The binder covers a patch of bacterial 6-phosphogluconolactonase made up of one helix and the loops around it, where charged and polar side chains mix with small hydrophobic ones. The binding effects described here may be plausible, but they and the structures behind them are computed, not measured.

Target sequence: MSVTIRTSDDPVAEAASALTSAIRDALADRQYVTVAVPGGSALAAWSRTAEELGEDLGRVRLTWVDERCVPVADPQSNRGQTHRSTDARAGDELPLWLDDETEGAAIARVRAGLKAWGCALDVSLLGMGPDGHIASLFPNRSWAGDTVMHIADSPKPPPHRMTLTLSMLATAQTSILVATGESKRDAMVALATGDPTLPAGGLPGLTVFTDLDFASGSTT

Starting binder, a 90-residue minibinder: QKLSPEESEETYKKYIAILGTYRREKIAEAARAAGNEAYDSDDGGEDVEDSEEVKKLRAKGTKYALLFLKLRAEHLSPEAFAALSAEYKQ

In silico complex, binder last:
């Protein structure tokens, strides 16, 4: 599998256009489309797409690629960030974490919800950290497991998280990753050069949208 | 002494994994030492300027990643990979 990387001055806008197209293409074949989204800066692509989809948004089943185990009102909640970023609402949502939930209850509820939705994603939107992590799947950690798992010791705060596993993320026919800024350069080089420690390298149908130029950057 | 295509790919994957991890850890350490919290967060610091040490580490890491691609493309021996790895870590 190869990674497609697209450099532009507005990678969020280009990712949003790709996300909208992927959702509409899937809706041509399906009544409902399952979409997973991140928190952080990549979330802006979802906000634009949600506002663009209009009536089609009612046919989207929304979940998250990962979640911090905090109340939804907490600034660090990915679901909270999603709801604050746009007033547009998908037809249905499957939160990875609910206020005051236990880890065991969250795992059971999410697995049942994903099963009800066919145990597959149609489209995923992802960010990538400076260390190359996606969702809460970190280099040099296990990415394996049955659909969703709890992390007790995330290397990035907060330590407690829910994450879709790599195999669950890999069910998506289209994966869209947004990575902007110089802090992402080392991870982007690792991804572009096929570093097997990066979880994003295991995703089929991956397109990366970035503002980083991998050419030498100097004229000679 | 040239590697087969399969041996070249296998040797390359081994070294790029080790050196990619080394690179990211060194950059994160240098950023933290300079007071840059971006590498402690999930999304990174969009408004934080890199220190000169981080810029130097980043440039060196990119240069050596490209050199490892060249060793793979030329099917050079595992000894060439090991020597380049040692050079990078200096």
């Amino acid at each position: 599998m190869s990674v497609t990387i697209r450099t532009s001055d507005d990678p969020v806008a280009e990712a949003a256009s790709a996300l909208t197209s992927a959702i509409r293409d899937a809706l041509a074949d399906r009544q409902y489309v399952t979409v997973a989204v991140p928190g952080g800066s990549a979330l802006a692509a979802w906000s634009r797409t949600a506002e663009e989809l209009g009536e089609d948004l009612g046919r989207v089943r929304l979940t998250w690629v990962d979640e911090r185990c905090v109340p939804v009102a907490d600034p660090q909640s990915n679901r909270g960030q999603t709801h604050r970023s746009t007033d547009a609402r998908a037809g249905d949502e499957l939160p990875l974490w609910l206020d005051d939930e236990t880890e065991g209850a969250a795992i059971a509820r999410v697995r049942a919800g994903l099963k009800a939705w066919g145990c597959a994603l149609d489209v995923s939107l992802l960010g990538m950290g400076p260390d190359g992590h996606i969702a809460s799947l970190f280099p040099n950690r296990s990415w394996a497991g049955d659909t969703v798992m709890h992390i007790a010791d995330s290397p990035k705060p907060p330590p407690h998280r829910m994450t879709l596993t790599l195999s669950m993320l890999a069910t998506a026919q289209t994966s869209i990753l947004v990575a902007t800024g110089e802090s992402k350069r080392d991870a982007m080089v690792a991804l572009a050069t096929g570093d097997p420690t990066l979880p994003a390298g295991g995703l089929p149908g991956l397109t990366v949208f970035t503002d980083l130029d991998f050419a030498s950057g100097s004229t000679t | 002494q040239k590697l087969s295509p399969e041996e070249s790919e296998e040797t390359y994957k081994k070294y790029i994994a080790i050196l990619g991890t080394y690179r990211r850890e060194k950059i994160a350490e240098a950023a933290r030492a300079a007071g840059n919290e971006a590498y402690d967060s999930d999304d990174g610091g969009e408004d934080v300027e890199d220190s000169e040490e981080v810029k130097k580490l980043r440039a060196k890491g990119t240069k050596y990643a490209l050199l490892f691609l060249k060793l793979r493309a030329e099917h050079l021996s595992p000894e060439a990979f090991a020597a380049l790895s040692a050079e990078y870590k200096q």

At the start, the binder's first and second helices lie against the target's stretch from Glu182 to Thr197, and the loop between them reaches toward target Arg68, Lys156 and Arg161. Each variant adds mutations to the template, the best binder so far, and is compared with it.

What happens when the starting binder takes Lys14 to Glu, Gly20 to His and Lys56 to Glu?

Prediction: This variant binds better and becomes the template. Gly20, in the first helix, only grazes target Asp195. Histidine fills the space against target Val189, Ala190 and Asp195 and hydrogen-bonds to Thr193, so a ring with polar nitrogens seems suited to this mixed surface. Positions 14 and 56 make no lasting contact before or after. His20 is the likeliest contributor, though it is not tested alone.

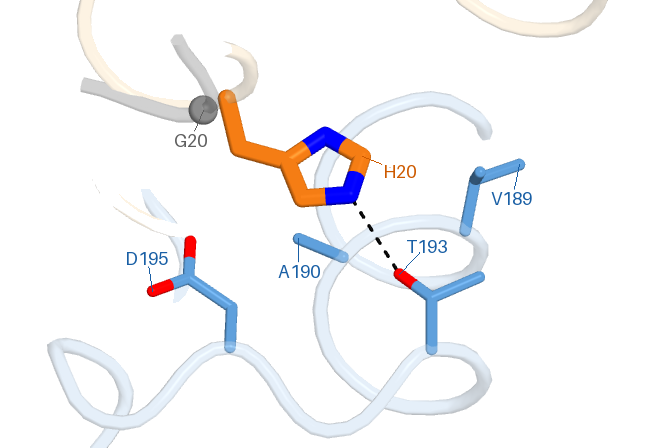
Gly20 to His near target Val189, Ala190, Thr193 and Asp195, with the old side chain gray, the new one orange and target residues blue. Only one of the repeated predictions is pictured each time, with dashes for its possible hydrogen bonds; a bond that most other predictions lack is treated as absent in the text.

How does the binder fare with Ala17 to Arg, Tyr39 to Ala, Gly44 to Ala and Arg72 to Leu?

Prediction: It is far less likely to bind, by the model, which cannot place it reliably. In the template, Ala17 rests on target Pro196 and the loop's Tyr39 on target Ser183. Arginine may crowd the first contact, while alanine removes the ring that makes the second. Gly44 lies at the interface's edge, and Arg72 has no regular partner.

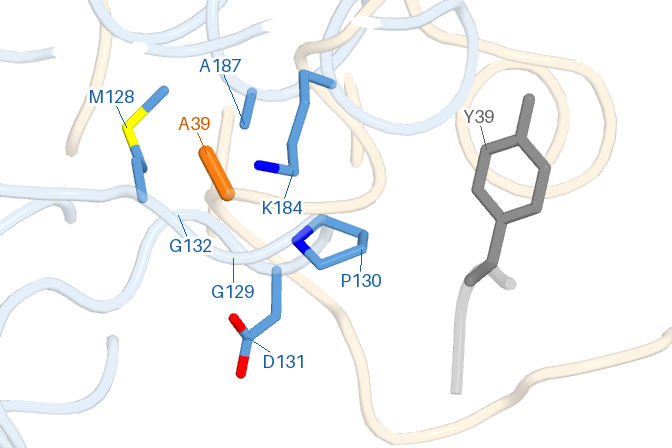
Tyr39 to Ala, overlaid on the template's pose, near target Pro130, Asp131 and Lys184.

What follows from Tyr12 to Phe, Ala17 to Val, Ile27 to Gln and Leu69 to Val?

Prediction: Binding is greatly reduced, and the binder's position becomes uncertain. Phenylalanine lacks the hydroxyl with which Tyr12 can hydrogen-bond to the backbone of target Thr193. The other mutations reshape the side chains meeting target Pro196 (Ala17), Asp186 (Ile27) and, lightly, Thr193 (Leu69). Any of them could contribute.

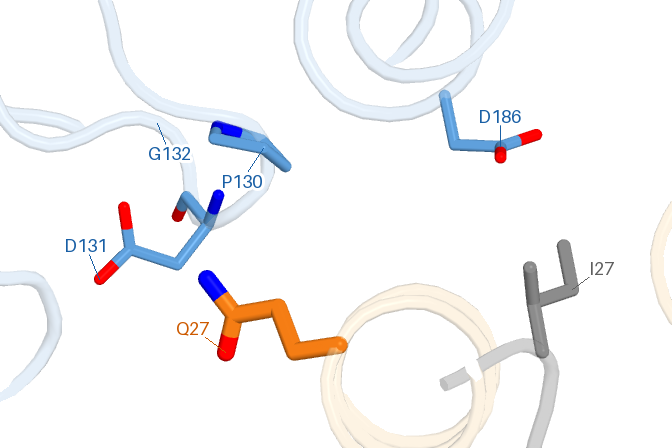
Ile27 to Gln, overlaid on the template's pose, near target Asp131 and Asp186.

What is the effect of Leu19 to Phe, Arg23 to Asn, Gly61 to His and Lys63 to Glu?

Prediction: Binding is improved, and all four mutations join the template. Arg23 gives up its salt bridge to target Asp186, which the shorter asparagine scarcely reaches. From the second helix, however, His61 now hydrogen-bonds to that aspartate and lies against it and target Val189, where glycine offered nothing. The histidine plausibly compensates for the arginine. Positions 19 and 63 remain out of contact.

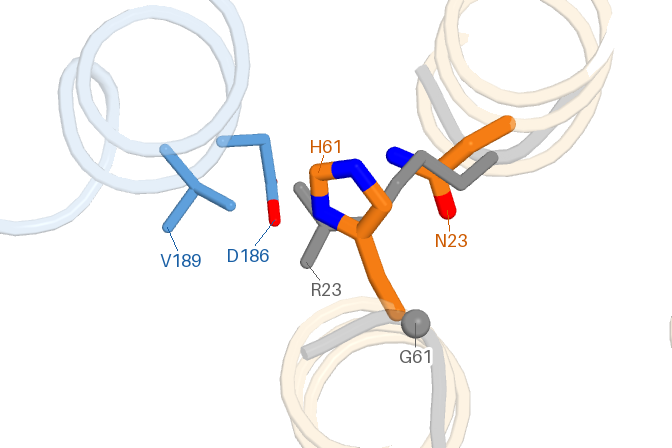
Arg23 to Asn and Gly61 to His beside target Asp186 and Val189.

Where do Ile27 to Asn, Asp40 to Phe and Arg58 to Gln lead?

Prediction: The variant binds much worse. Arg58, in the second helix, forms salt bridges with target Glu182 and Asp186, and neutral glutamine keeps only the hydrogen bond to the Glu182 backbone. Asn27 largely loses isoleucine's contact with Asp186, while Phe40 retains the backbone bond to target Lys156. The binder shifts, and its Asp42 loses a hydrogen bond to target His133. Weaker pairing with the acidic helix is a reasonable explanation.

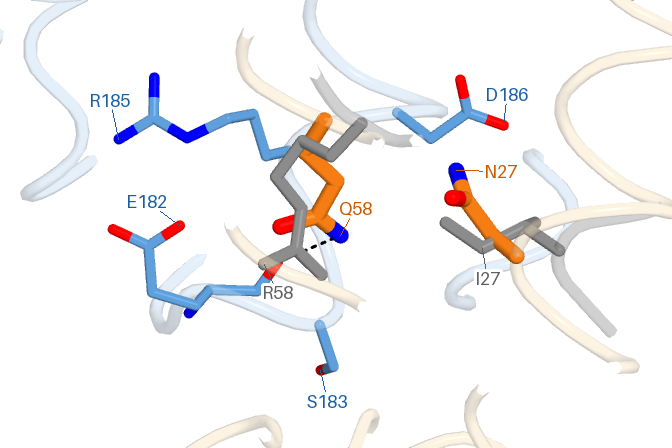
Arg58 to Gln and Ile27 to Asn near target Glu182, Arg185 and Asp186.

And with Ala38 to Arg, Asp40 to Phe, Thr62 to Asp and Ala65 to Val?

Prediction: Binding is sharply reduced. Arg38 gains contact with target Ser183, Phe40 keeps its backbone bond, Asp62 loses a faint touch on target Val189, and Val65 stays as peripheral as alanine. Elsewhere, a backbone bond to target Lys156 passes from binder Tyr39 to binder Ser41, and the first helix loses contacts with target Pro139 and Asn140. These modest changes do not clearly explain so large a drop.

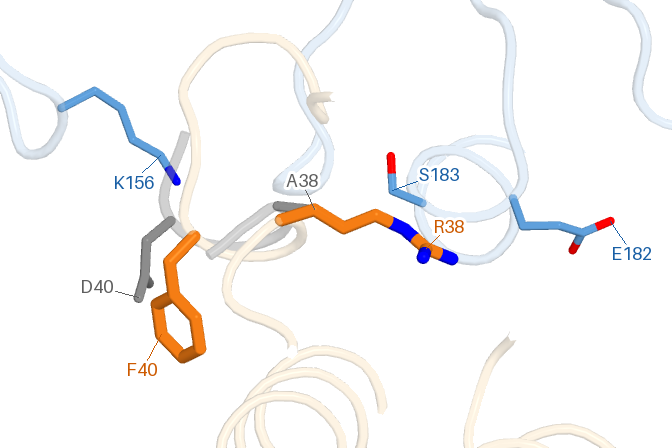
Ala38 to Arg and Asp40 to Phe near target Lys156, Glu182 and Ser183.

What comes of Tyr39 to His, Ser41 to Asn, Asp42 to Ser and Leu69 to His?

Prediction: The model finds binding far less likely and settles on no dependable arrangement. The template's Asp42 forms salt bridges with target Arg68 and Arg161 and a hydrogen bond with His133. Short, uncharged serine is a poor substitute in such a basic pocket. Tyr39's contacts with target Pro130 and Ser183 and Leu69's with Thr193 are also at risk, whereas binder Ser41 has little contact to lose.

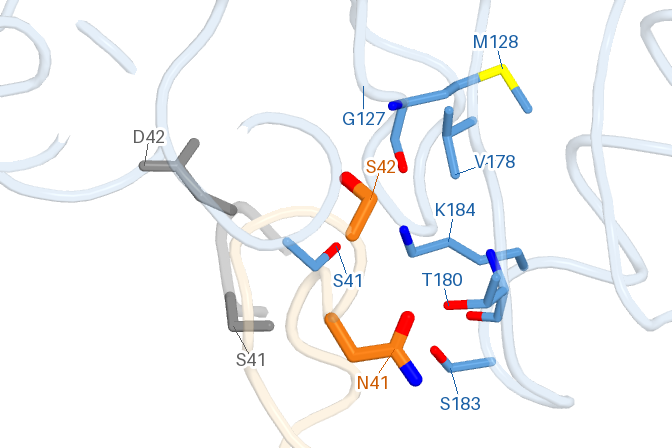
Asp42 to Ser and Ser41 to Asn, overlaid on the template's pose, near target Ser41, Ser183 and Lys184.

How do Ala17 to Tyr, Arg24 to Thr and Ala38 to Met affect the binder?

Prediction: It binds far worse, with no trustworthy placement. Arg24 extends from the first helix to lie against target Asp131 and Pro139, pair with Asp195 and hydrogen-bond to Thr197. Threonine has neither the reach nor the charge for this. Tyrosine may also be too bulky beside target Pro196, while Ala38 is only a marginal contact.

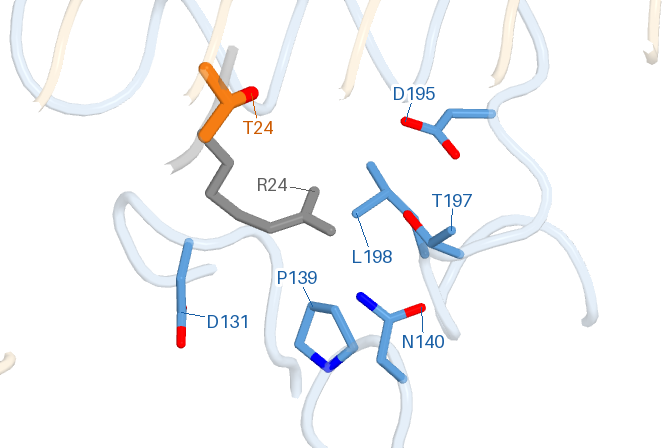
Arg24 to Thr near target Asp131, Pro139, Asp195 and Thr197.

What about Ser41 to Asp, Asp42 to Glu, Arg58 to Glu and Leu69 to Ser?

Prediction: Binding falls steeply, and the complex cannot be modelled with confidence. Glu58 puts a negative charge where arginine paired with target Glu182 and Asp186, so repulsion is likely. Glu42 keeps its charge but is longer, Asp41 adds another acid beside it, and Ser69 removes the leucine that rests on target Thr193. This combination cannot show whether glutamate alone would serve at 42.

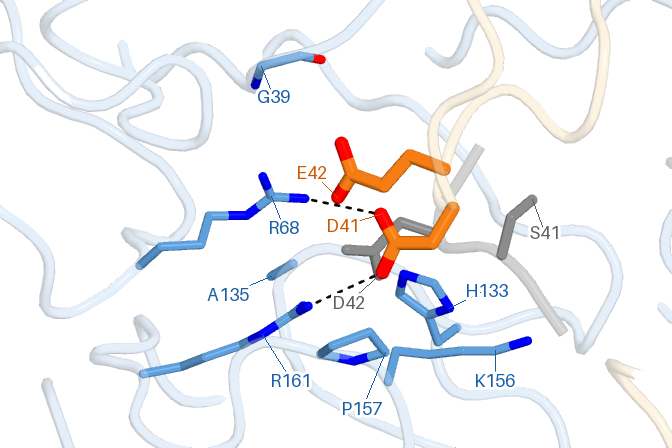
Asp42 to Glu and Ser41 to Asp near target Arg68, His133, Lys156 and Arg161.

What do Asp47 to Gly, Ala65 to Leu and Ser85 to Val do?

Prediction: The variant is more likely to bind, by the model, and is carried forward as the template. Ala65, in the second helix, just brushes target Val189 and Thr193, while leucine is long enough to settle against Thr193. Positions 47 and 85 have no lasting target contact either way. Binder Arg24 trades target Pro139 for Ala187, and His20 loses Val189. The added hydrophobic contact may explain the gain, although indirect effects of the other mutations remain possible.

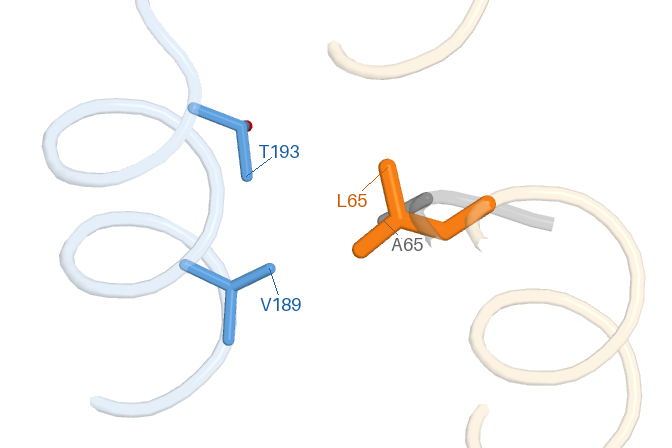
Ala65 to Leu beside target Val189 and Thr193.

How does the model judge Ala17 to Ser, His20 to Phe, Asp50 to Glu and Tyr88 to Leu?

Prediction: The variant binds considerably worse. Phe20 lies against target Val189, Ala190, Thr193 and Asp195 but cannot make histidine's hydrogen bond to Thr193. Glu50 presses against the like-charged target Glu182, which loses its salt bridge to binder Arg58 and its backbone bond to Tyr39. Ser17 still meets target Pro196, and position 88 stays out of contact. Extra packing apparently fails to offset the lost polar interactions.

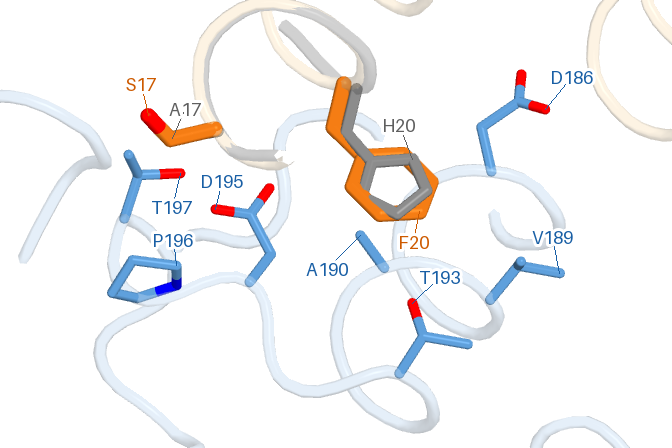
His20 to Phe and Ala17 to Ser near target Val189, Thr193, Asp195 and Pro196.

What results from Ala38 to Glu, Asp42 to Ser and Asp43 to Asn?

Prediction: Binding is much reduced, leaving the binder's placement unresolved. Besides Asp42's ties to the target arginines, the loop relies on Asp43, which hydrogen-bonds to target Ser41 and forms a salt bridge with Lys184. Asparagine has a similar shape but no charge. Neutralizing both aspartates probably loosens the loop, and an acid at the peripheral position 38 evidently does not rescue it.

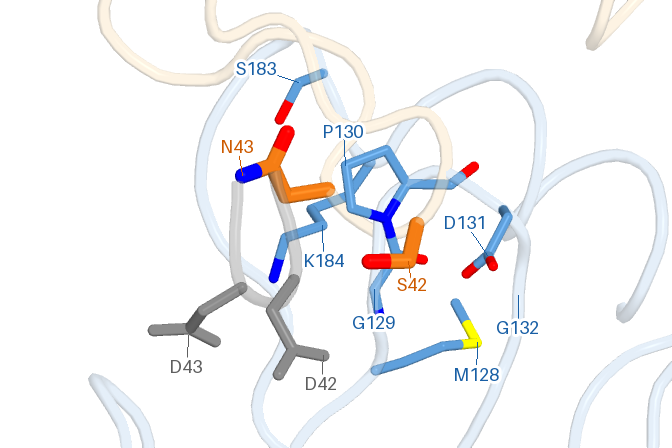
Asp42 to Ser and Asp43 to Asn, overlaid on the template's pose, near target Pro130, Ser183 and Lys184.

How does a binder with Tyr39 to Leu, Ser41 to Asp, Asp42 to Tyr and Leu65 to Gln compare?

Prediction: It is far less likely to bind, and no convincing complex emerges. Tyrosine at 42 offers bulk without charge to target Arg68 and Arg161, and the new Asp41 does not appear to compensate. Leu39 cannot supply tyrosine's hydrogen bond to the target Glu182 backbone, and Gln65 makes the contact with target Thr193 more polar.

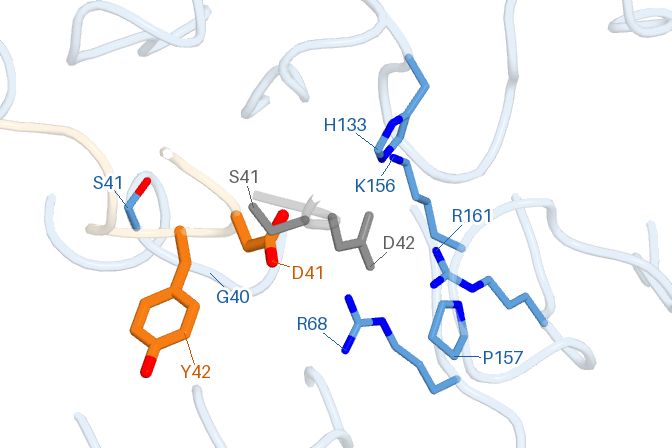
Asp42 to Tyr and Ser41 to Asp, overlaid on the template's pose, near target Arg68, His133 and Arg161.

What happens with Tyr12 to His, Arg24 to Glu and Arg58 to Glu?

Prediction: Binding is drastically reduced, with no reliable docking. Both arginines face target acids, Arg24 at Asp131 and Asp195 and Arg58 at Glu182 and Asp186, so reversing their charges probably turns attraction into repulsion. The shorter His12 may also miss the backbone of target Thr193.

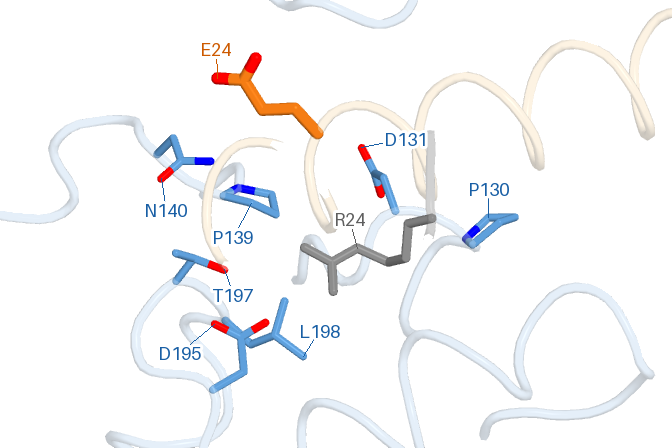
Arg24 to Glu, overlaid on the template's pose, near target Asp131, Asp195 and Thr197.

Where do Asn23 to Asp, Ser41 to Thr, Arg58 to Gly and Arg72 to Lys leave the design?

Prediction: It binds much worse, and its position is again unclear. Glycine removes Arg58's salt bridges and may destabilize the second helix, while Asp23 brings a negative charge near target Asp186. The conservative mutations at 41 and 72 affect residues with little or no target contact and seem less likely causes.

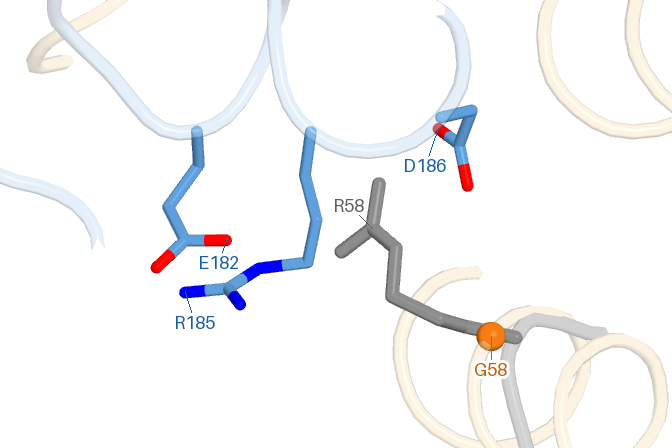
Arg58 to Gly, overlaid on the template's pose, near target Glu182, Arg185 and Asp186.

What is the outcome of Ile27 to Tyr, Asp40 to Tyr and Asp42 to Ser?

Prediction: Binding drops heavily, and the model cannot locate the binder with confidence. Ser42 again withdraws the charge facing target Arg68 and Arg161. Tyr40 could keep the backbone bond to target Lys156 but removes another loop acid, and Tyr27 may crowd target Asp186.

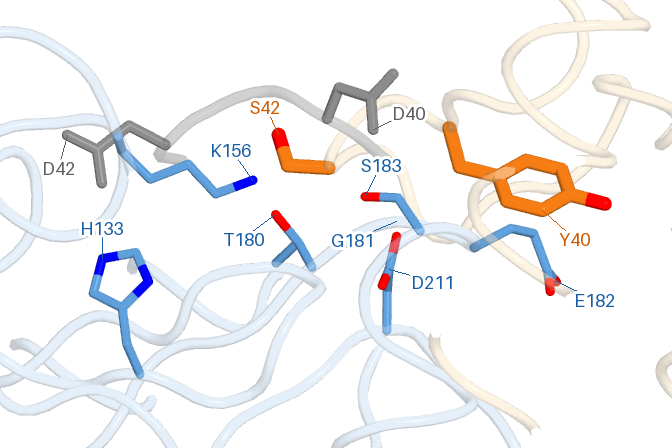
Asp42 to Ser and Asp40 to Tyr, overlaid on the template's pose, near target His133, Lys156 and Glu182.

How does the binder respond to Tyr39 to Pro, Ser41 to Asp and Asp43 to Glu?

Prediction: This variant binds far worse. Asp41 gains a salt bridge to target Arg68 and a hydrogen bond to His133, but binder Asp42 loses its own bond to that histidine. Glu43, despite keeping its charge, loses aspartate's contacts with target Gly40, Ser41 and Lys184. Pro39 gives up target Glu182 and Ser183 and only skims Pro130. The loop seems to need the right geometry as well as the right charge.

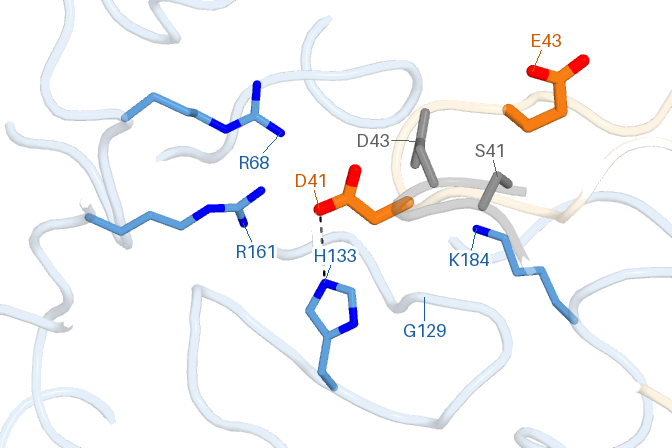
Ser41 to Asp and Asp43 to Glu, with the template overlaid on the variant's pose, near target Arg68, His133, Arg161 and Lys184.

The best design is the template formed by adding Asp47 to Gly, Ala65 to Leu and Ser85 to Val to the two earlier sets of accepted mutations. It is predicted to bind far better than the starting binder, and its interface is modelled with confidence.

Final sequence: QKLSPEESEETYKEYIAIFHTYNREKIAEAARAAGNEAYDSDDGGEGVEDSEEVKELRAKHTEYLLLFLKLRAEHLSPEAFAALVAEYKQ

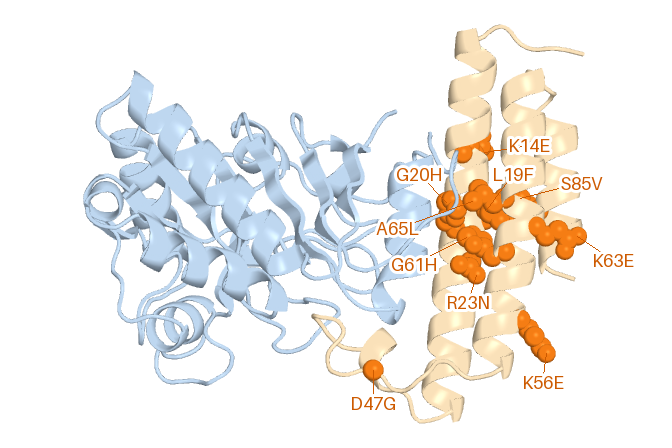
The whole final complex, with the target pale blue, the binder pale orange and side chains that differ from the start as orange spheres.

For this target, the predictions favor charges matched to each part of the surface. Binder Asp42 faces target Arg68, Arg161 and His133, and Asp43 faces target Ser41 and Lys184. The long, positive side chains of binder Arg24 and Arg58 reach target Asp195 and the Glu182 and Asp186 pair, respectively.

Around target Thr193, they favor packing combined with hydrogen bonding, supplied by binder Tyr12, His20 and Leu65. They also favor keeping a small Ala17 against target Pro196, Ile27 against Asp186 and Tyr39 beside Glu182 and Ser183. His61 accompanies a predicted gain, although its contact with target Asp186 is not evident in the final model.

The predictions argue against neutralizing or reversing the key charges, lengthening the loop's aspartates, removing hydrogen-bonding groups near target Thr193, or pushing an acid toward target Glu182. Since every variant combines several mutations, these preferences for individual positions remain inferences.